Side-chain substitutions in a minibinder against cytochrome b-c1 complex subunit 7

The target was cytochrome b-c1 complex subunit 7 from Oomycota.

Target sequence: MSKLIAKVAALYRKKVGESLTQYGLKYDDVLVDTPEVVTALSWLKKKDYLGRTRRIARAADCGLKRSYLTEELQQVQRPFDNYLYEKVQEAEKLQVERDALTKW

Starting binder sequence: GKNYYRNYYQYQLYKNLIIFIIFKHFGILGDEARKVLKLLRKFRRALRRGASKKELERIYRKLQKAIKRFQKAEQKILKLA

The two are predicted to dock like this:
Amino acid sequence: MSKLIAKVAALYRKKVGESLTQYGLKYDDVLVDTPEVVTALSWLKKKDYLGRTRRIARAADCGLKRSYLTEELQQVQRPFDNYLYEKVQEAEKLQVERDALTKW
Amino acid sequence: GKNYYRNYYQYQLYKNLIIFIIFKHFGILGDEARKVLKLLRKFRRALRRGASKKELERIYRKLQKAIKRFQKAEQKILKLA
């Protein structure tokens, strides 16, 4: 049973990765702008933030033109290079600590 | 001056439409995905008919909550992979 669940999850991950790759996006590019995500974005190095901005703009252009990246460009995409994940977790941890202190 | 709040919400609509279009192909999160799509359509219609800032903000907050819920469910699945 756990092997079947893992296989279904792997298929889902593969499909998500294919969609991200077609538009040149990373998963962390498309996280909804919760306060924790906004905080995490503020901690990015300038080059990483600019890279995110460029990827989103390129994806928007692909969506507008109803086209995908070229096959050559798709081959070099790293859709699960989760550059924001740890910062989002840290921002969530700080928010929990802040909430506990303000109750006090 | 223009209606600056409308420009902000037009940008948010465009951004969230692109995000959802990218992920619409997989139905494993059907109820969560349908709720996001319903709210995206509602938000788009409100923008087109010139809804007030208060109405746009109300719909947008519901949309953000729905997207957050969808992404949390998705992230649970991705961790199992």

All structures and effects described here were computed, not measured by experiment.

The first mutant carried E74L in the binder's third helix, where the glutamate had hydrogen bonded to target Y12 and Y27 and lain against both rings. With E74L, the modelled complex seemed far more loosely bound, and the starting design remained the incumbent. No reliable binding arrangement emerged. Leucine cannot accept hydrogen bonds from tyrosine hydroxyls, which probably explains the loss.

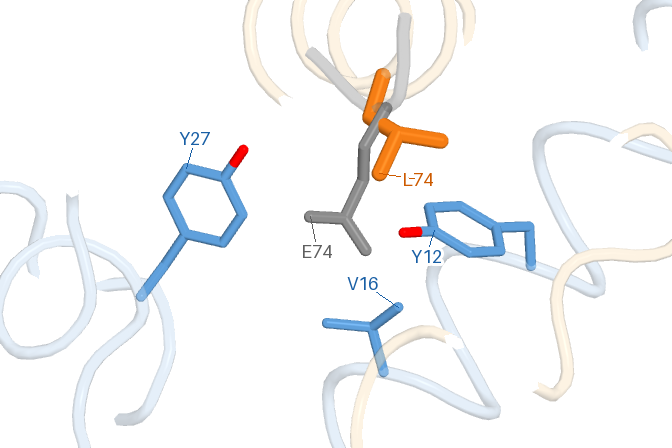
E74L is shown with the old side chain in gray, the new one in orange, and target Y12, V16 and Y27 in blue. These views use one predicted model apiece and draw its polar contacts as dashes; the text follows the consensus of the predictions, so the two can differ.

F26V replaced a loop phenylalanine that had rested on target Y12 and K15. For predicted binding, the substitution was neutral, and it was not kept. Valine made no lasting contact, while binder K79 gained a hydrogen bond to target Y85. The ring appeared dispensable, although that new bond may have offset its loss.

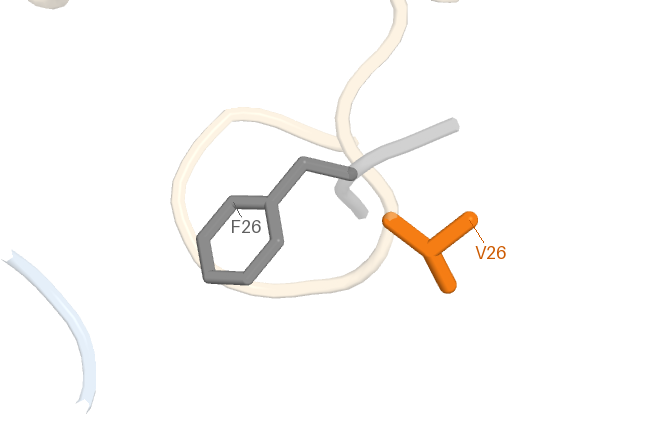
F26V is shown with the old binder laid onto the new pose and no target residue near enough to draw.

H25K altered the neighboring loop residue, which had only grazed target S19. Relative to the incumbent, this mutant was predicted to bind about the same, and it was set aside. Lysine brushed target S19, Q22 and Y68, and binder Y14 met target L64. Such a peripheral position probably contributed little with either side chain.

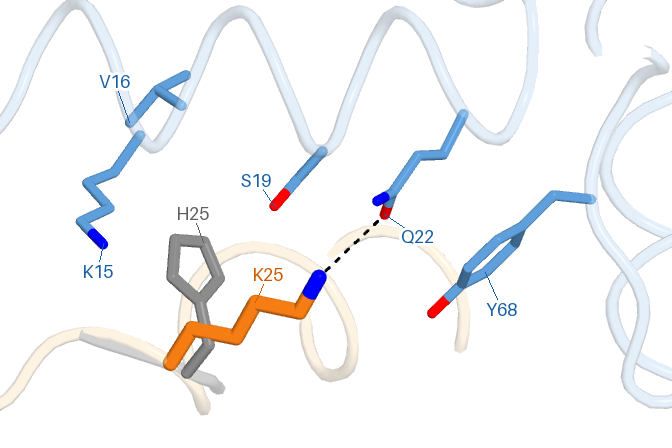
H25K is shown with target K15, V16, S19, Q22 and Y68.

Q64M changed a third-helix glutamine that lay against target V32. Predicted affinity stayed near that of the incumbent, which kept its place. Methionine also covered V32, suggesting that a neutral side chain of similar length could supply this contact.

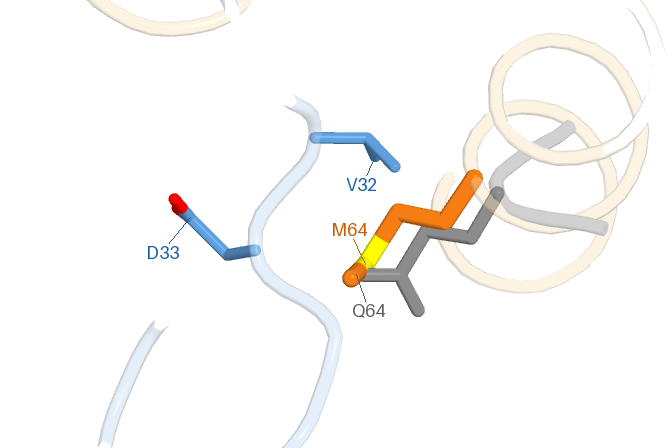
Q64M is shown with target V32 and D33.

Q75N shortened a third-helix side chain that had leaned on target Y27. The model rated this mutant as probably looser than the incumbent, and it was dropped. Asparagine scarcely reached Y27, although binder Y14 again met target L64. The extra methylene of glutamine was probably needed to span the gap.

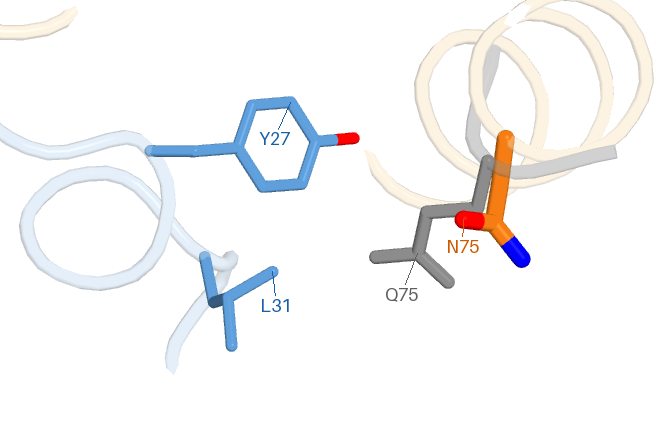
Q75N is shown with target Y27 and L31.

I18L exchanged isomers in the first helix, where isoleucine had touched target A60. With I18L, the modelled complex seemed more tightly bound, and this mutant became the incumbent. Leucine settled against target L25 and A59, while binder F23 lost contact with target V30. Branching farther from the backbone may have suited this nonpolar patch.

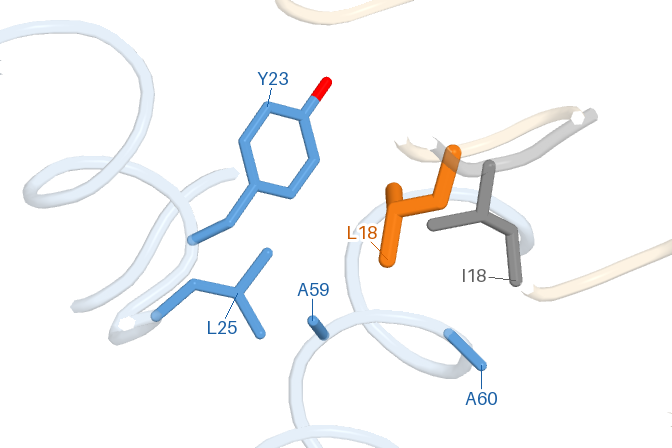
I18L is shown with target Y23, L25, A59 and A60.

N16Y replaced a first-helix asparagine that had no persistent partner on the target. For predicted binding, the substitution was beneficial, and it joined I18L in the incumbent. Tyrosine lay against target V32 and hydrogen bonded to the backbone of D33, while binder K15 gained contact with target I56. A long aromatic side chain with a polar tip apparently matched a loop offering both nonpolar surface and exposed backbone.

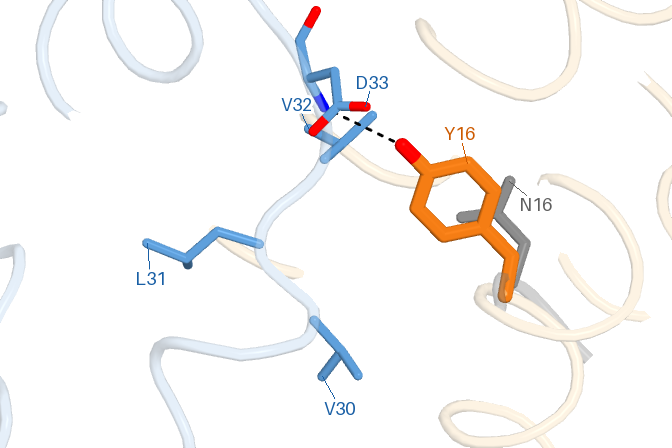
N16Y is shown with target V30, L31, V32 and D33.

Y16E exchanged that tyrosine, with its contacts to target V32 and D33, for glutamate. Relative to the incumbent, the mutant was predicted to bind worse, so tyrosine stayed. Glutamate merely skimmed V32 and made no backbone hydrogen bond. It probably lacked the necessary reach and surface, and its charge may have been unwelcome near D33.

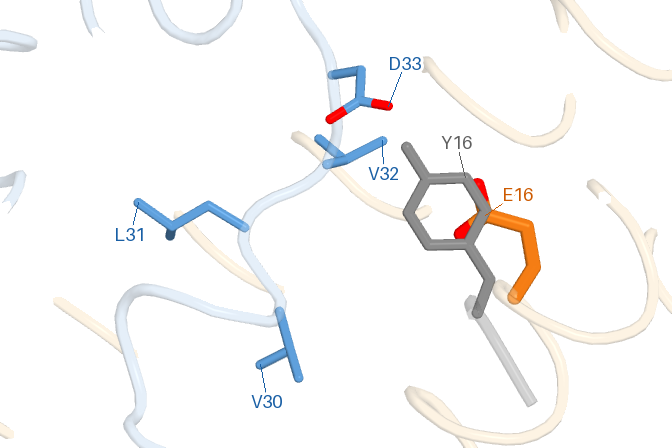
Y16E is shown with target V30, L31, V32 and D33.

E74W put tryptophan in place of the glutamate bonded to target Y12 and Y27. Predicted affinity fell far below that of the incumbent, and the mutant was discarded. As with leucine, the model found no dependable placement. Neither replacement offered an acceptor oxygen, which suggested that the tyrosines required polar pairing rather than hydrophobic bulk.

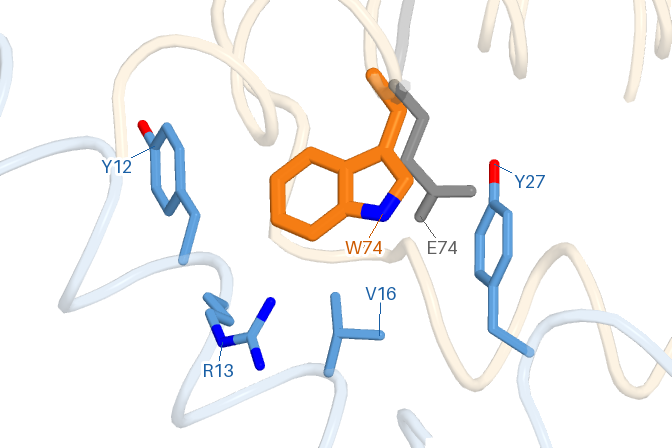
E74W is shown with target Y12, R13, V16 and Y27.

Y16T placed a small hydroxyl-bearing residue where tyrosine had engaged target V32 and the D33 backbone. The model rated it as probably looser than the incumbent, which was retained. Threonine made no stable contact. Binder K15 left target I56 and binder L78 left target Y12, although binder K79 bonded to target Y85. Like asparagine and glutamate, threonine was probably too small to do the work of tyrosine.

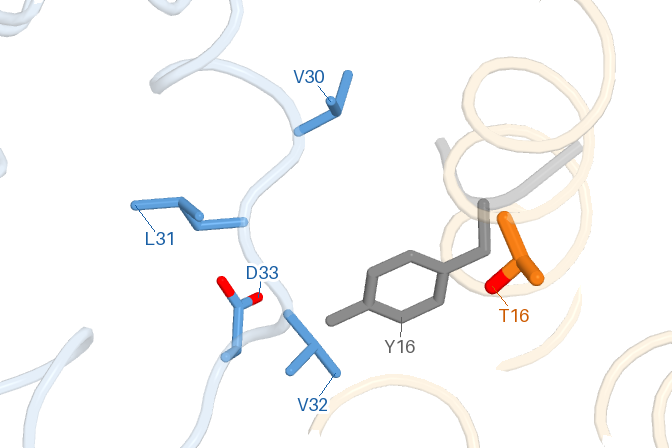
Y16T is shown with target V30, L31, V32 and D33.

The next mutant combined L18V and A81W. The leucine had touched target L25, V30 and A59, and the terminal alanine had sat against target A9 and R13. With this pair, the modelled complex seemed more loosely bound, and neither was kept. Valine only brushed target Y23 and L25, while tryptophan lay on target Y85 instead. New contacts nearby included a backbone hydrogen bond between binder L78 and target R13. Either lost reach at 18 or excess bulk at 81 could have been responsible.

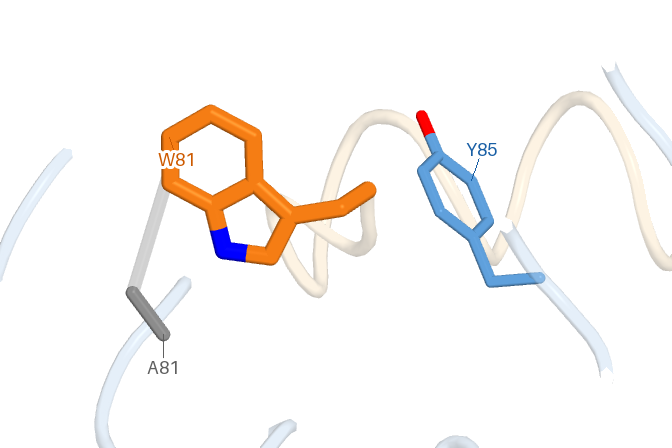
A81W is shown with target Y85 and the old binder laid onto the new pose.

K15N was paired with I67L. Binder K15 had formed a salt bridge with target D33 and touched I56, close to the like charge of R52, while binder I67 had rested on target V32. For predicted binding, the pair was strongly detrimental, and it was rejected. Leucine still met V32, but asparagine hardly reached I56, and binder Y16 lost its hold on V32 and D33. Disruption along this target loop was a plausible cause, though neither substitution was tested alone.

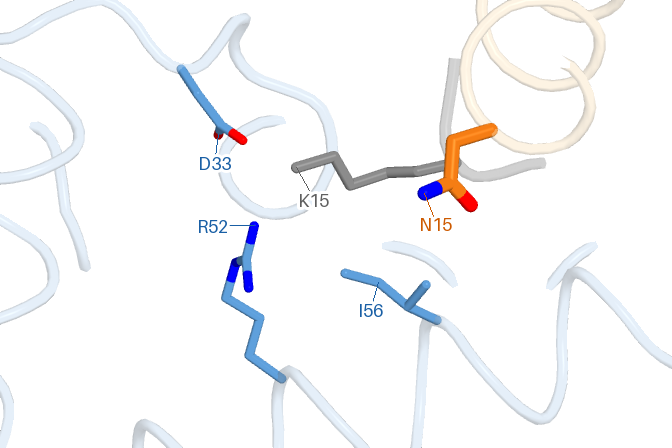
K15N is shown with target D33, R52 and I56.

F70Q replaced a third-helix phenylalanine that had only glancing contact with target Y12. Relative to the incumbent, the mutant was predicted to bind worse, and it was not adopted. Glutamine found no regular partner, and binder E74 no longer lay against target Y27. The ring may have helped indirectly by positioning E74, one helical turn away.

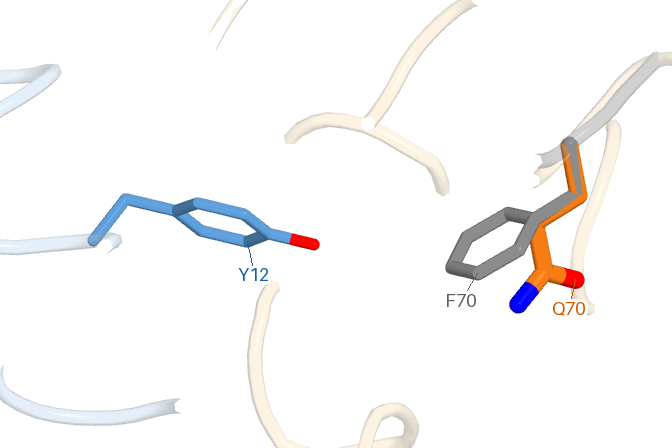
F70Q is shown with target Y12.

I21M and F26P were introduced together. In the incumbent, binder I21 touched target Y23, and binder F26 touched target Y12 and V16. Predicted affinity improved, and both substitutions were carried forward. Methionine made no sustained contact, while proline rested on Y12. Binder Y8 gained a hydrogen bond to target D33, and binder I22 and F23 gained contacts with target Y23 and S19, respectively. Losses included the salt bridge from binder K15 and the contact of binder L18 with target L25. Proline may have reshaped the loop, but the contacts did not clearly explain the gain or assign it to either substitution.

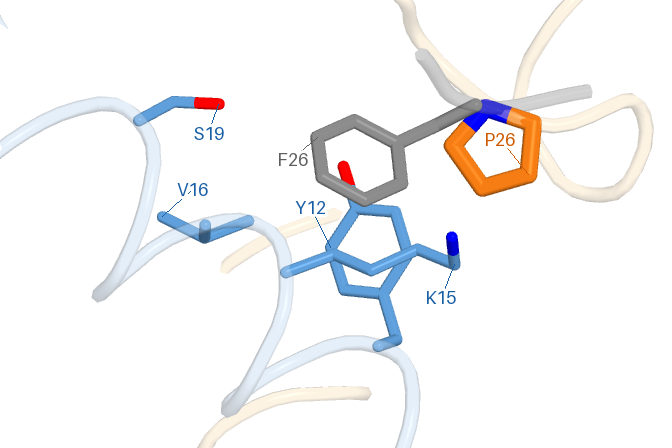
F26P is shown with target Y12, K15, V16 and S19.

F23L was combined with L78Q. Binder F23 had covered target S19, L20 and Y23, and binder L78 had nestled among target Y12, R13, Y27 and F80. The model rated the pair as probably far looser than the incumbent, and both were dropped. Leucine 23 shifted to target V16 and made a backbone hydrogen bond with Y12. Glutamine 78 bonded to R13 and still touched Y27, but left Y12 and F80. Binder Y8 and Y11 also lost their partners, target D33 and I56. The new hydrogen bonds probably could not repay the lost nonpolar packing, though the share of each substitution was unknown.

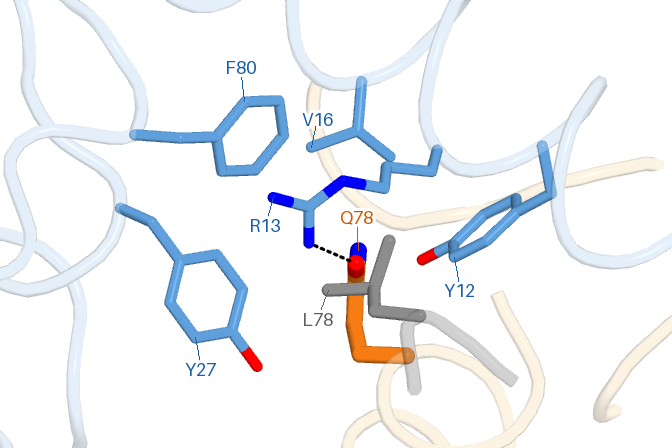
L78Q is shown with target Y12, R13, V16, Y27 and F80.

Q64E altered a glutamine that by now both touched target V32 and hydrogen bonded to the backbone and side chain of D33. With Q64E, the modelled complex seemed more loosely bound, and the incumbent stood. Glutamate kept only the V32 contact. Binder Y60 also lost D33, which instead engaged binder Q12 and K15. Unlike the neutral methionine tolerated earlier, glutamate probably repelled D33, and it could not donate hydrogen bonds as glutamine had.

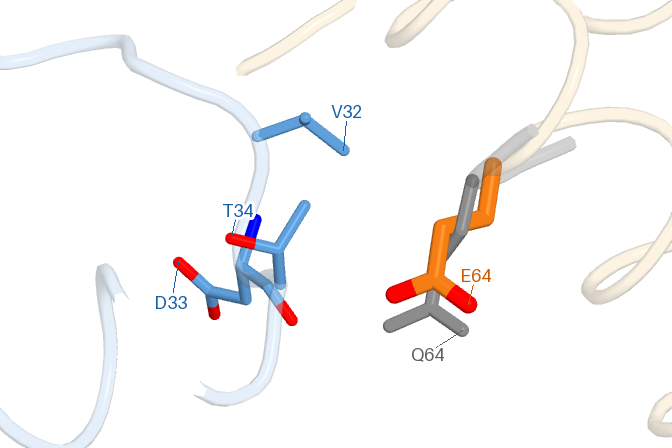
Q64E is shown with target V32, D33 and T34.

The best design therefore carried N16Y, I18L, I21M and F26P. It was predicted to bind far better than the starting design, with a confidently modelled interface.

Final binder sequence: GKNYYRNYYQYQLYKYLLIFMIFKHPGILGDEARKVLKLLRKFRRALRRGASKKELERIYRKLQKAIKRFQKAEQKILKLA

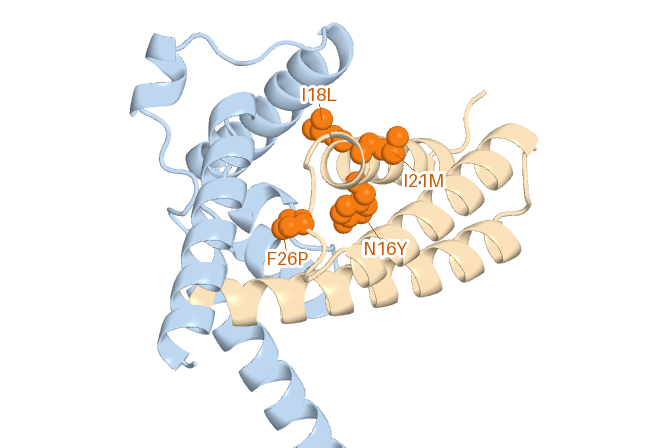
The whole final complex is shown with the target in pale blue, the binder in pale orange, and side chains that differ from the start as orange spheres.

The predictions favored a binder that paired E74 with target Y12 and Y27, supported by a long Q75 and an aromatic F70. Along the target's V30 to D33 loop, they favored tyrosine at binder position 16 and an uncharged residue at 64, while binder Y8, Y60 and Q71 supplied further hydrogen bonds that were never probed by substitution. Leucine was preferred at 18, near target A59. Paired substitutions gave less certain support for a hydrophobic F23 and L78, a small A81, the retention of K15 and I67, and M21 together with P26. Position 25 appeared tolerant. The changes to avoid, according to the predictions, were hydrophobic replacements at 74, shorter side chains at 16 or 75, loss of the ring at 70, and negative charge at 16 or 64, beside target D33.